User: The target is the bacterial ribonuclease VapC.

Target sequence: MNYLLDTNICIHYFKGQFALKEKVEKAGFENFAISEITLAELIYGAEKSQKVEKNLQVVEEFADKIKILPILPCLKIYGKEKARLKSIGKTVGDLDLFIGSTAIANNMIMVTRNIREFERMGGITVENWID

Starting antibody Fv: VH: QVQLVQSGAEVKKPGASVKVSCKGSGYLFFLFVMHWVRQAPGQRLEWIGEIWPNRNVTKYNQKFKGRVTLTVDISASTAYMELSSLRSEDTAVYYCARRGVSRAGAIWGQGTLVTVSS VL: DVVMTQSPLSLPVTPGEPASISCRSSQSVLFMDGNNQLNWYLQKPGQSPQLLIYGASNRASGVPDRFSGSGSGTDFTLKISRVEAEDVGVYYCMQALHYPYTFGQGTKVEIK

The two are predicted to dock like this:
């Protein structure tokens, strides 16, 4: 069983919130991944913070433990889903669409607090690990 | 597979400079600190310095003050160590090592022998 | 510079028997977060160093559980519960708290 974590779940994990460290440790880091898009968002969050070097080191240590999935395999799914969602007036933001398409492409469970947005995507399985 | 591949052995005369390369693969090169360490024949390991490619921040062992320069080429995923004004006591195997969960190197290159002789 | 002192410098061993290596630092390597910035490396003949133990007591990935580290502050120990032929080489402790980072002299472990 493989889980893809969204950016906000990763941030809660770093802060020790919602027992996420315990949940991830019990399941084992080998069962989790993040998208390159999530990594980019984590780097951005560190670069805009008051403790840039400290927070970049947190990202560095996390990236050493967790699998990081490329976006290239999800491009076909991204394009098809974006067009479909636009045609029915239920758009999803591009970054979330890339992340969700990565979960679909790799047959993974999308772990997020934002169930409503990701559920719009066809073929996705979504779980909320914090509410 | 995280891998560090270093440039080949060098023979130099005293007073010359040497530039050793270390190409990283299988990981996001810019994100991780790169250490440089050397080992003279029969001697202990000696830390030279480190460079963080993401921030282009360097720290040097003051023993090498003014003679060592660490640089990176992020687009080539390659770190460089240049040592100038070479002396016979600089004869050593030079290693690059990537930082991991430890604060020291967890993944090491194969080493580059630099021989300084007249 | 923080001086790292290893004992013994040479350790002949019989396969199947335990081995113990001491490392003492001239300054504490315990960081304010409670973590000791002390690593152990093995350099097998003709090879690059490999990380065995980080943070004084954490085994690196792929390291057999016969290796264990202990200690805090200035006094550290690496133990091998049952030495195997593949464990020969030079063992180094290293502190990673105070710049410049420094290594011990090495302990050569060899089969007698």
């Amino acid at each position: 069983m493989n889980y893809l974590l969204d950016t906000n779940i990763c941030i809660h994990y770093f802060k020790g919130q919602f027992a996420l460290k315990e949940k991830v440790e019990k399941a084992g880091f080998e069962n989790f991944a993040i998208s390159e898009i999530t990594l980019a968002e984590l780097i951005y969050g560190a670069e805009k913070s008051q403790k840039v070097e400290k927070n970049l080191q947190v990202v560095e240590e996390f990236a050493d433990k967790i699998k990081i999935l490329p976006i290239l395999p999800c491009l076909k799914i991204y394009g098809k889903e974006k067009a479909r969602l636009k045609s029915i007036g239920k758009t999803v933001g591009d970054l979330d669409l890339f992340i969700g398409s990565t979960a679909i492409a790799n047959n993974m469970i999308m772990v997020t607090r934002n169930i409503r947005e990701f559920e719009r995507m066809g073929g996705i399985t979504v779980e909320n690990w914090i509410d | 597979q995280v891998q560090l591949v270093q440039s080949g052995a060098e023979v130099k005369k005293p007073g010359a400079s040497v530039k050793v390369s270390c190409k990283g693969s299988g990981y996001l090169f810019f994100l991780f600190v790169m250490h440089w360490v050397r080992q003279a024949p029969g001697q202990r390991l000696e830390w030279i310095g480190e460079i963080w490619p993401n921030r282009n921040v360097t720290k040097y062992n003051q023993k090498f003050k003014g003679r060592v320069t660490l640089t990176v080429d992020i687009s080539a995923s390659t770190a460089y160590m240049e040592l100038s004004s070479l002396r016979s006591e600089d004869t050593a195997v030079y290693y690059c090592a990537r930082r991991g969960v430890s604060r020291a190197g967890a993944i090491w290159g194969q080493g580059t022998l630099v021989t300084v002789s007249s | 510079d923080v001086v790292m002192t290893q004992s013994p410098l040479s350790l002949p061993v019989t396969p199947g028997e335990p081995a113990s290596i001491s490392c003492r630092s001239s300054q504490s390597v315990l960081f304010m977060d409670g973590n000791n910035q002390l690593n152990w490396y093995l350099q097998k003949p003709g090879q690059s160093p490999q990380l065995l133990i980080y943070g004084a007591s954490n085994r690196a990935s792929g390291v057999p559980d016969r290796f264990s580290g202990s200690g805090s502050g200035t006094d550290f120990t690496l133990k091998i519960s049952r030495v195997e032929a593949e464990d020969v080489g030079v063992y180094y402790c290293m502190q990673a708290l105070h710049y410049p980072y420094t290594f011990g002299q090495g302990t050569k472990v060899e089969i007698k």

All structures and binding outcomes here are computed predictions, with none measured in an assay.

The first variant combines heavy F32T and V101K, numbered sequentially along each chain. What happens?

Model: In the starting design, our template, heavy Phe32 rests against target Glu60, Ala63 and Asp64, while heavy Val101 contacts target Asp64 and Lys65, with a backbone hydrogen bond to the aspartate. The modelled interface deteriorates sharply, leaving no reliable binding pose. Threonine may cover too little surface, or lysine may repel target Lys65.

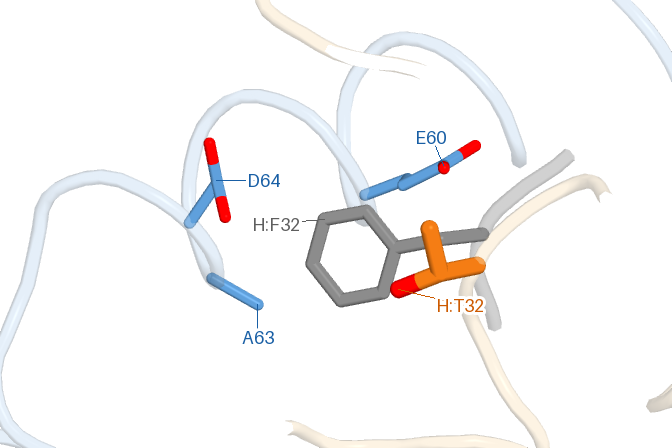
Heavy F32T near target Glu60, Ala63 and Asp64, with the old side chain gray, the new one orange and target residues blue. In every panel, a dashed line is a polar contact in that particular model; the description keeps to bonds found in a majority of the models.

User: What about heavy L28I with V33Y?

Model: Heavy Leu28 grazes target Leu39 and Ile68, and heavy Val33 makes a backbone hydrogen bond to target Glu60. The pair is predicted to destabilize the complex severely. Bulky tyrosine might displace that backbone, though its effect cannot be separated from the isoleucine's.

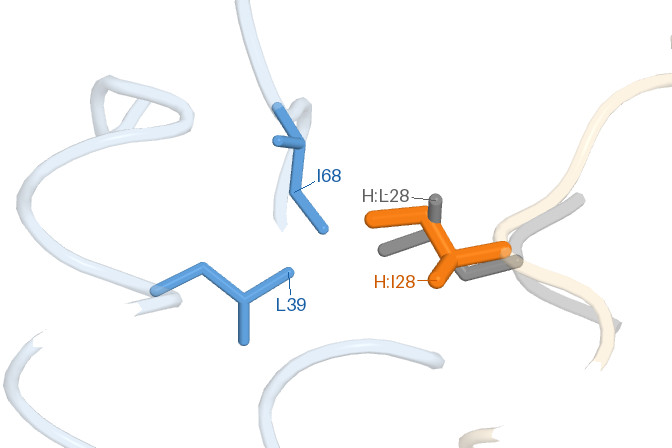
Heavy L28I near target Leu39 and Ile68.

User: And heavy R55F alone?

Model: Heavy Arg55, in CDR-H2, forms a salt bridge with target Glu47 and lies against target Leu56. With phenylalanine, the modelled interface deteriorates greatly. A hydrophobic ring could suit the leucine, but probably cannot make up for the missing charge pair.

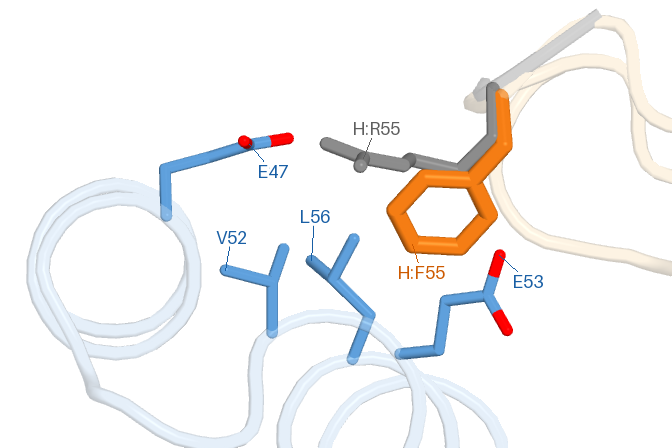
Heavy R55F laid onto the template's pose, near target Glu47, Val52, Glu53 and Leu56.

User: How does heavy L31W with R99Q fare?

Model: Both original residues meet target Glu60, heavy Leu31 through packing and heavy Arg99 through a salt bridge. This variant is predicted to destabilize the complex strongly. Glutamine lacks the charge and tryptophan may crowd the target helix, so either could be responsible.

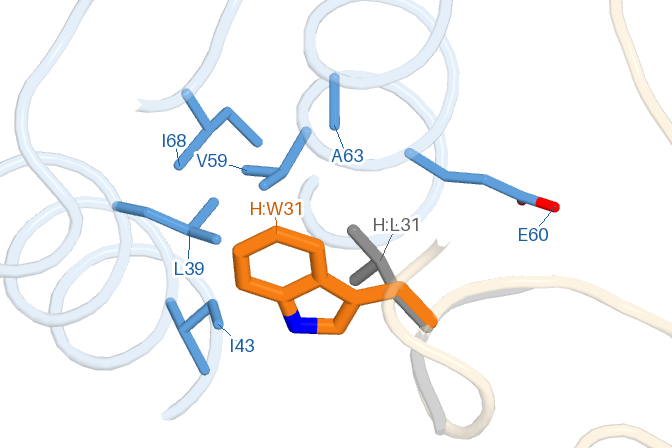
Heavy L31W laid onto the template's pose, near target Ile43, Val59, Glu60 and Ala63.

User: What does heavy V33T do?

Model: It changes the CDR-H1 valine whose backbone bonds to target Glu60. The modelled interface deteriorates markedly. That contact does not explain the result, since threonine has the same backbone. Perhaps the loop needs a small, nonpolar side chain here, which would also fit the tyrosine variant.

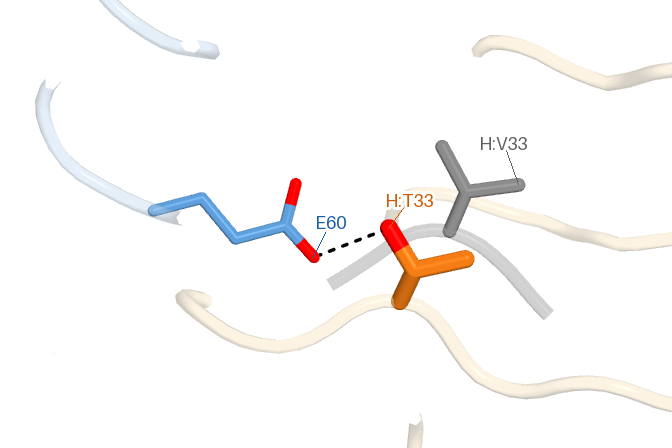
Heavy V33T beside target Glu60.

User: Suppose heavy F32H and R99Y come together.

Model: Heavy Phe32 covers target Glu60, Ala63 and Asp64, and heavy Arg99 pairs with the same glutamate. Replacing both is predicted to destabilize the complex greatly. The new residues are aromatic, but histidine's polarity or tyrosine's lack of charge may suit this patch poorly.

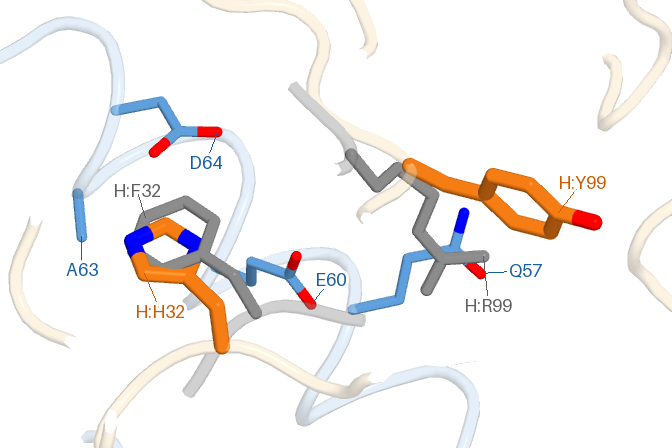
Heavy F32H and R99Y near target Gln57, Glu60, Ala63 and Asp64.

User: What about heavy R99F by itself?

Model: This isolates the CDR-H3 arginine that bridges to target Glu60. The modelled interface deteriorates severely. Losing the salt bridge is the likely cause, and could also account for the paired variants that replace this arginine.

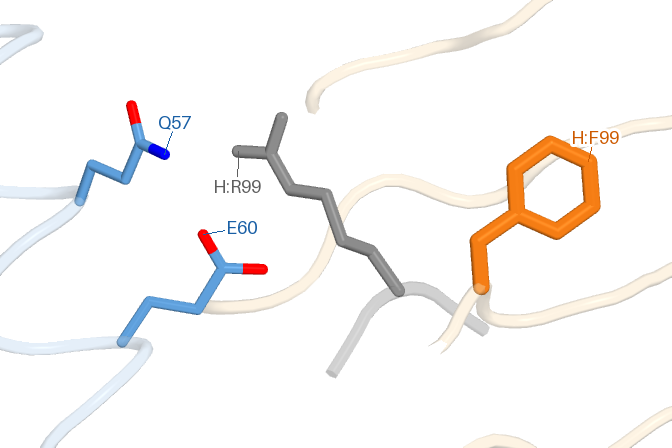
Heavy R99F laid onto the template's pose, near target Gln57 and Glu60.

User: And heavy F32M with R99Y?

Model: Again, heavy Phe32 lies over target Glu60, Ala63 and Asp64, with heavy Arg99 bridging to the glutamate. The combination is predicted to destabilize the complex sharply. Methionine stays hydrophobic, but the missing arginine may mask whether it is tolerated.

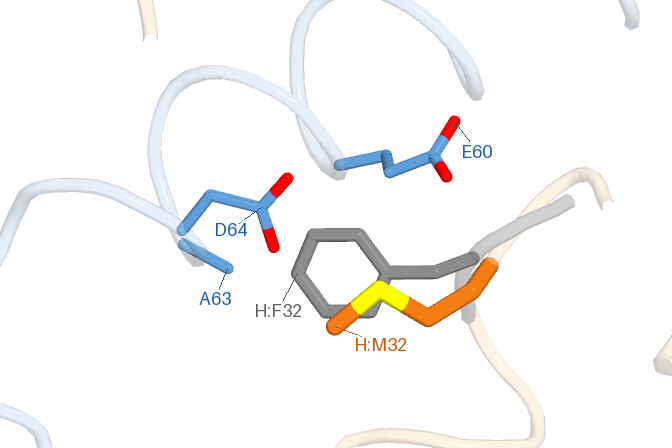
Heavy F32M near target Glu60, Ala63 and Asp64.

User: What follows from heavy L28W and F32S?

Model: Heavy Leu28 brushes target Leu39 and Ile68, while heavy Phe32 sits on the helix around target Ala63. Here the modelled interface deteriorates steeply. Serine probably gives up the ring's packing, and tryptophan may not fit at the edge of the site.

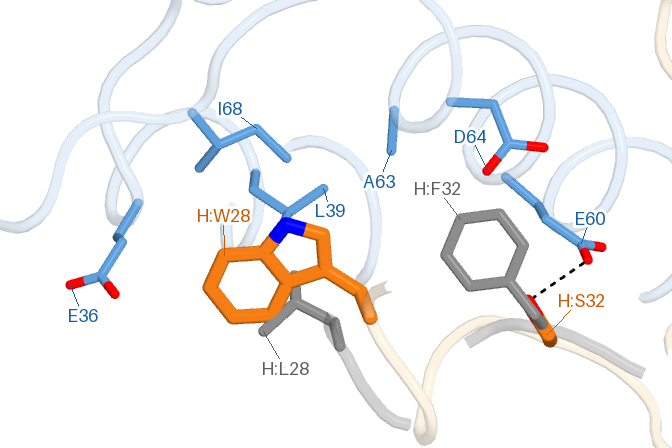
Heavy L28W and F32S near target Leu39, Glu60, Ala63, Asp64 and Ile68.

User: How about heavy L31V with F32L?

Model: Both CDR-H1 residues touch target Glu60, and the phenylalanine also reaches target Ala63 and Asp64. These substitutions are predicted to destabilize the complex greatly, so the starting design remains the template. Both are hydrophobic but smaller, suggesting that size or shape matters for at least one position.

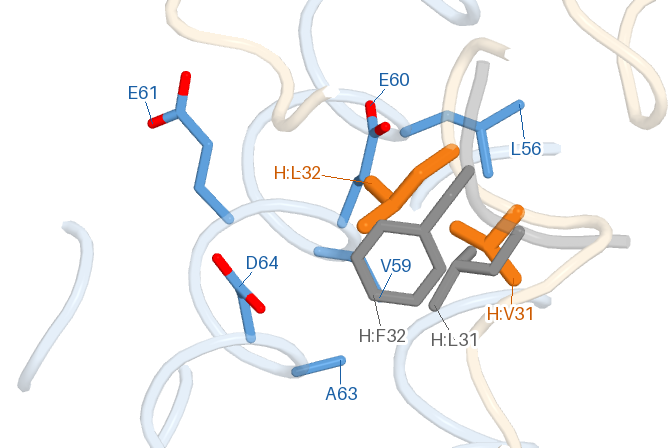
Heavy L31V and F32L laid onto the template's pose, near target Val59, Glu60, Ala63 and Asp64.

User: What does heavy W52R do?

Model: Heavy Trp52, in CDR-H2, leans on target Glu53, Leu56 and Gln57. The modelled interface improves, and this variant becomes the template. Arginine still lies against target Glu53 and Leu56, and adds salt bridges to target Glu53 and Glu60. Its long chain probably preserves some packing while its charged tip complements the acidic helix face.

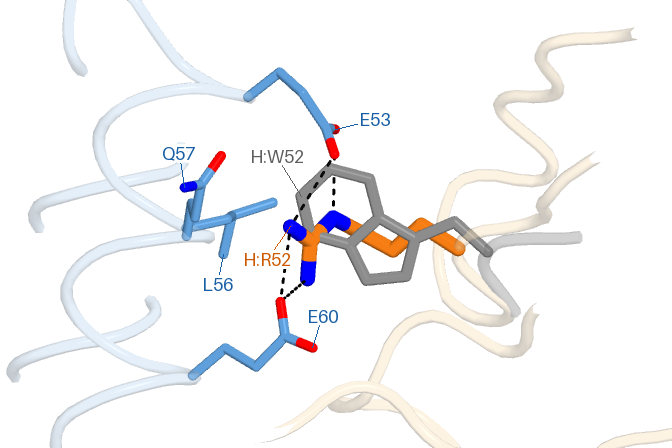
Heavy W52R near target Glu53, Leu56, Gln57 and Glu60.

User: And heavy V101A on that template?

Model: Heavy Val101 touches target Asp64 and Lys65, with a backbone hydrogen bond to the former. Alanine is predicted to stabilize the complex and is carried forward. It has no persistent target contact, so contacts do not explain the gain. A small residue may let CDR-H3 settle more easily, consistent with the earlier lysine variant.

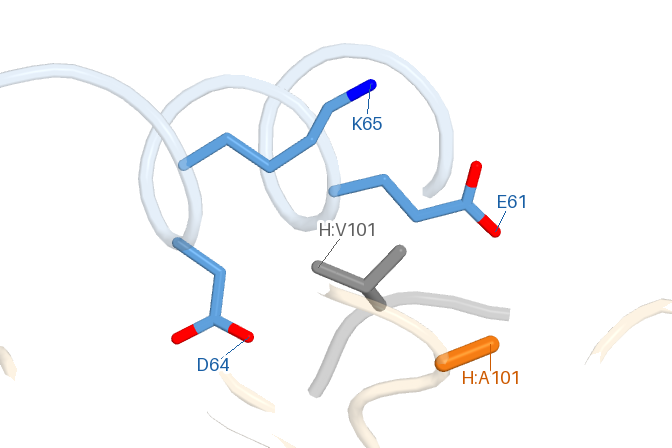
Heavy V101A near target Glu61, Asp64 and Lys65.

User: What happens with heavy R55H and R99H?

Model: In this template, heavy Arg55 bridges to target Glu47 and contacts target Val52 and Leu56. Heavy Arg99 bridges to target Glu60 and contacts target Gln57. The modelled interface deteriorates drastically, and both arginines stay. Histidine, shorter and mostly neutral, probably cannot sustain those bridges.

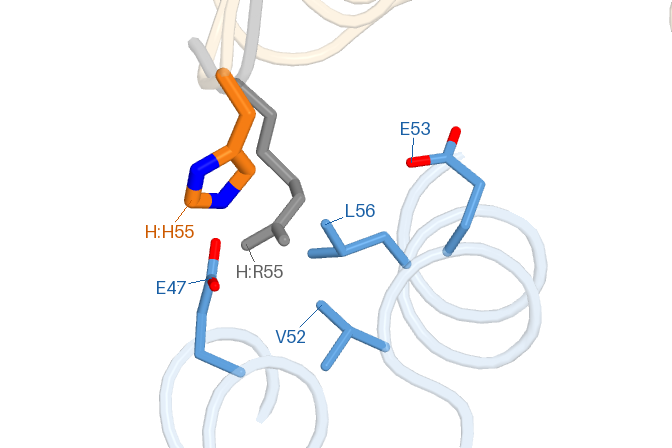
Heavy R55H laid onto the template's pose, near target Glu47, Val52, Glu53 and Leu56.

User: How does heavy R52K with A104L fare?

Model: Heavy Arg52 pairs with target Glu53 and Glu60, whereas heavy Ala104 has no lasting target contact. The variant is predicted to destabilize the complex severely and is set aside. Lysine keeps the charge but may not span both glutamates as arginine's broad tip does. Alternatively, leucine may crowd CDR-H3.

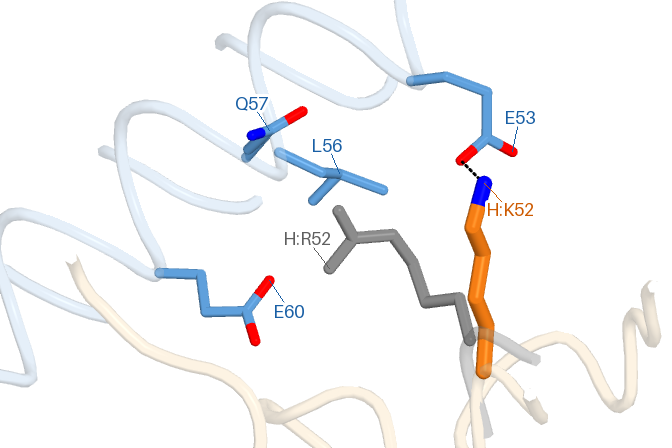
Heavy R52K near target Glu53, Leu56, Gln57 and Glu60.

User: What about heavy N54I and G105L?

Model: Heavy Asn54 only skims target Glu47, and heavy Gly105 makes no consistent contact. The modelled interface improves, so both substitutions join the template. Isoleucine lightly touches target Ile43, Glu47 and Leu56, the new leucine finds no regular target partner, and heavy Leu31 gains packing against target Val59. Added hydrophobic surface or a shift in the loops may help, but neither substitution can be credited alone.

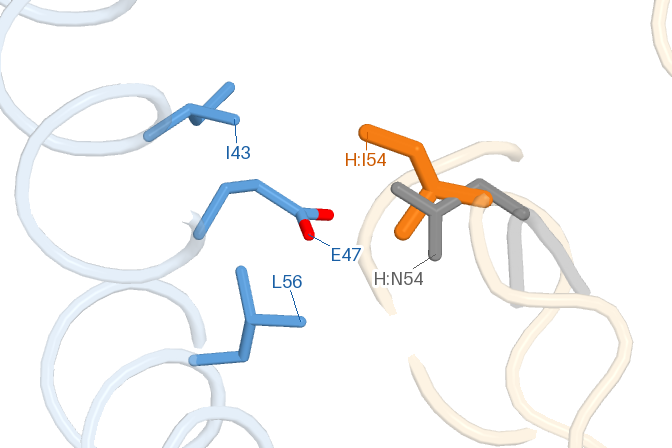
Heavy N54I near target Ile43, Glu47 and Leu56.

User: And light F31D with Q37Y?

Model: Neither light Phe31 nor light Gln37, both in CDR-L1, engages the target steadily. The pair is predicted to stabilize the complex and is kept. Light Asp31 forms a salt bridge with target Lys54, and light Tyr37 hydrogen-bonds to target Gln57. That glutamine also gains a hydrogen bond from heavy Arg103 and loses its packing with heavy Arg99, while heavy Leu31 and Ile54 settle against target Ile43. The added polar contacts plausibly help, though each substitution's share is unknown.

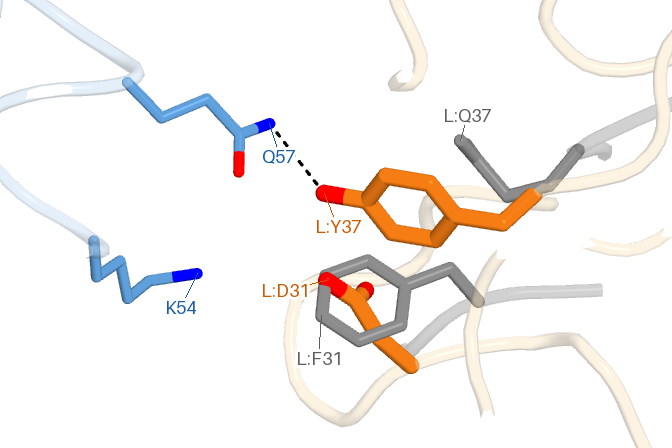
Light F31D and Q37Y near target Lys54 and Gln57.

User: Which design is best overall?

Model: The one carrying heavy W52R, N54I, V101A and G105L with light F31D and Q37Y. Its interface is confidently modelled and improves greatly on the start.

Final sequence: VH: QVQLVQSGAEVKKPGASVKVSCKGSGYLFFLFVMHWVRQAPGQRLEWIGEIRPIRNVTKYNQKFKGRVTLTVDISASTAYMELSSLRSEDTAVYYCARRGASRALAIWGQGTLVTVSS VL: DVVMTQSPLSLPVTPGEPASISCRSSQSVLDMDGNNYLNWYLQKPGQSPQLLIYGASNRASGVPDRFSGSGSGTDFTLKISRVEAEDVGVYYCMQALHYPYTFGQGTKVEIK

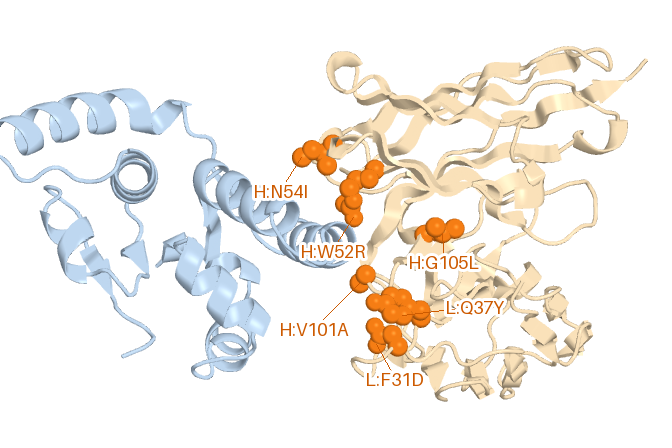
The final complex, with the target pale blue, the binder pale orange and side chains that differ from the start as orange spheres.

User: What does this target want from a binder?

Model: The predictions favor arginines facing its acidic helices: heavy Arg52 for target Glu53 and Glu60, heavy Arg55 for target Glu47, and heavy Arg99 for target Glu60. Heavy Arg98 also bridges to target Asp64, although no variant tests it.

Hydrophobic residues complete that face, with heavy Phe30, Leu31 and Ile54 around target Ile43 and heavy Phe32 over target Ala63. The light chain supplies polar partners, Asp31 and Asp33 for target Lys54 and Tyr37 for target Gln57. Valine is favored at heavy position 33, and alanine at heavy position 101.

The predictions argue against uncharged replacements for heavy Arg55 or Arg99, and against polar ones for heavy Val33. Replacing heavy Phe32 or putting lysine at heavy position 52 also looks risky, though that evidence comes only from paired substitutions.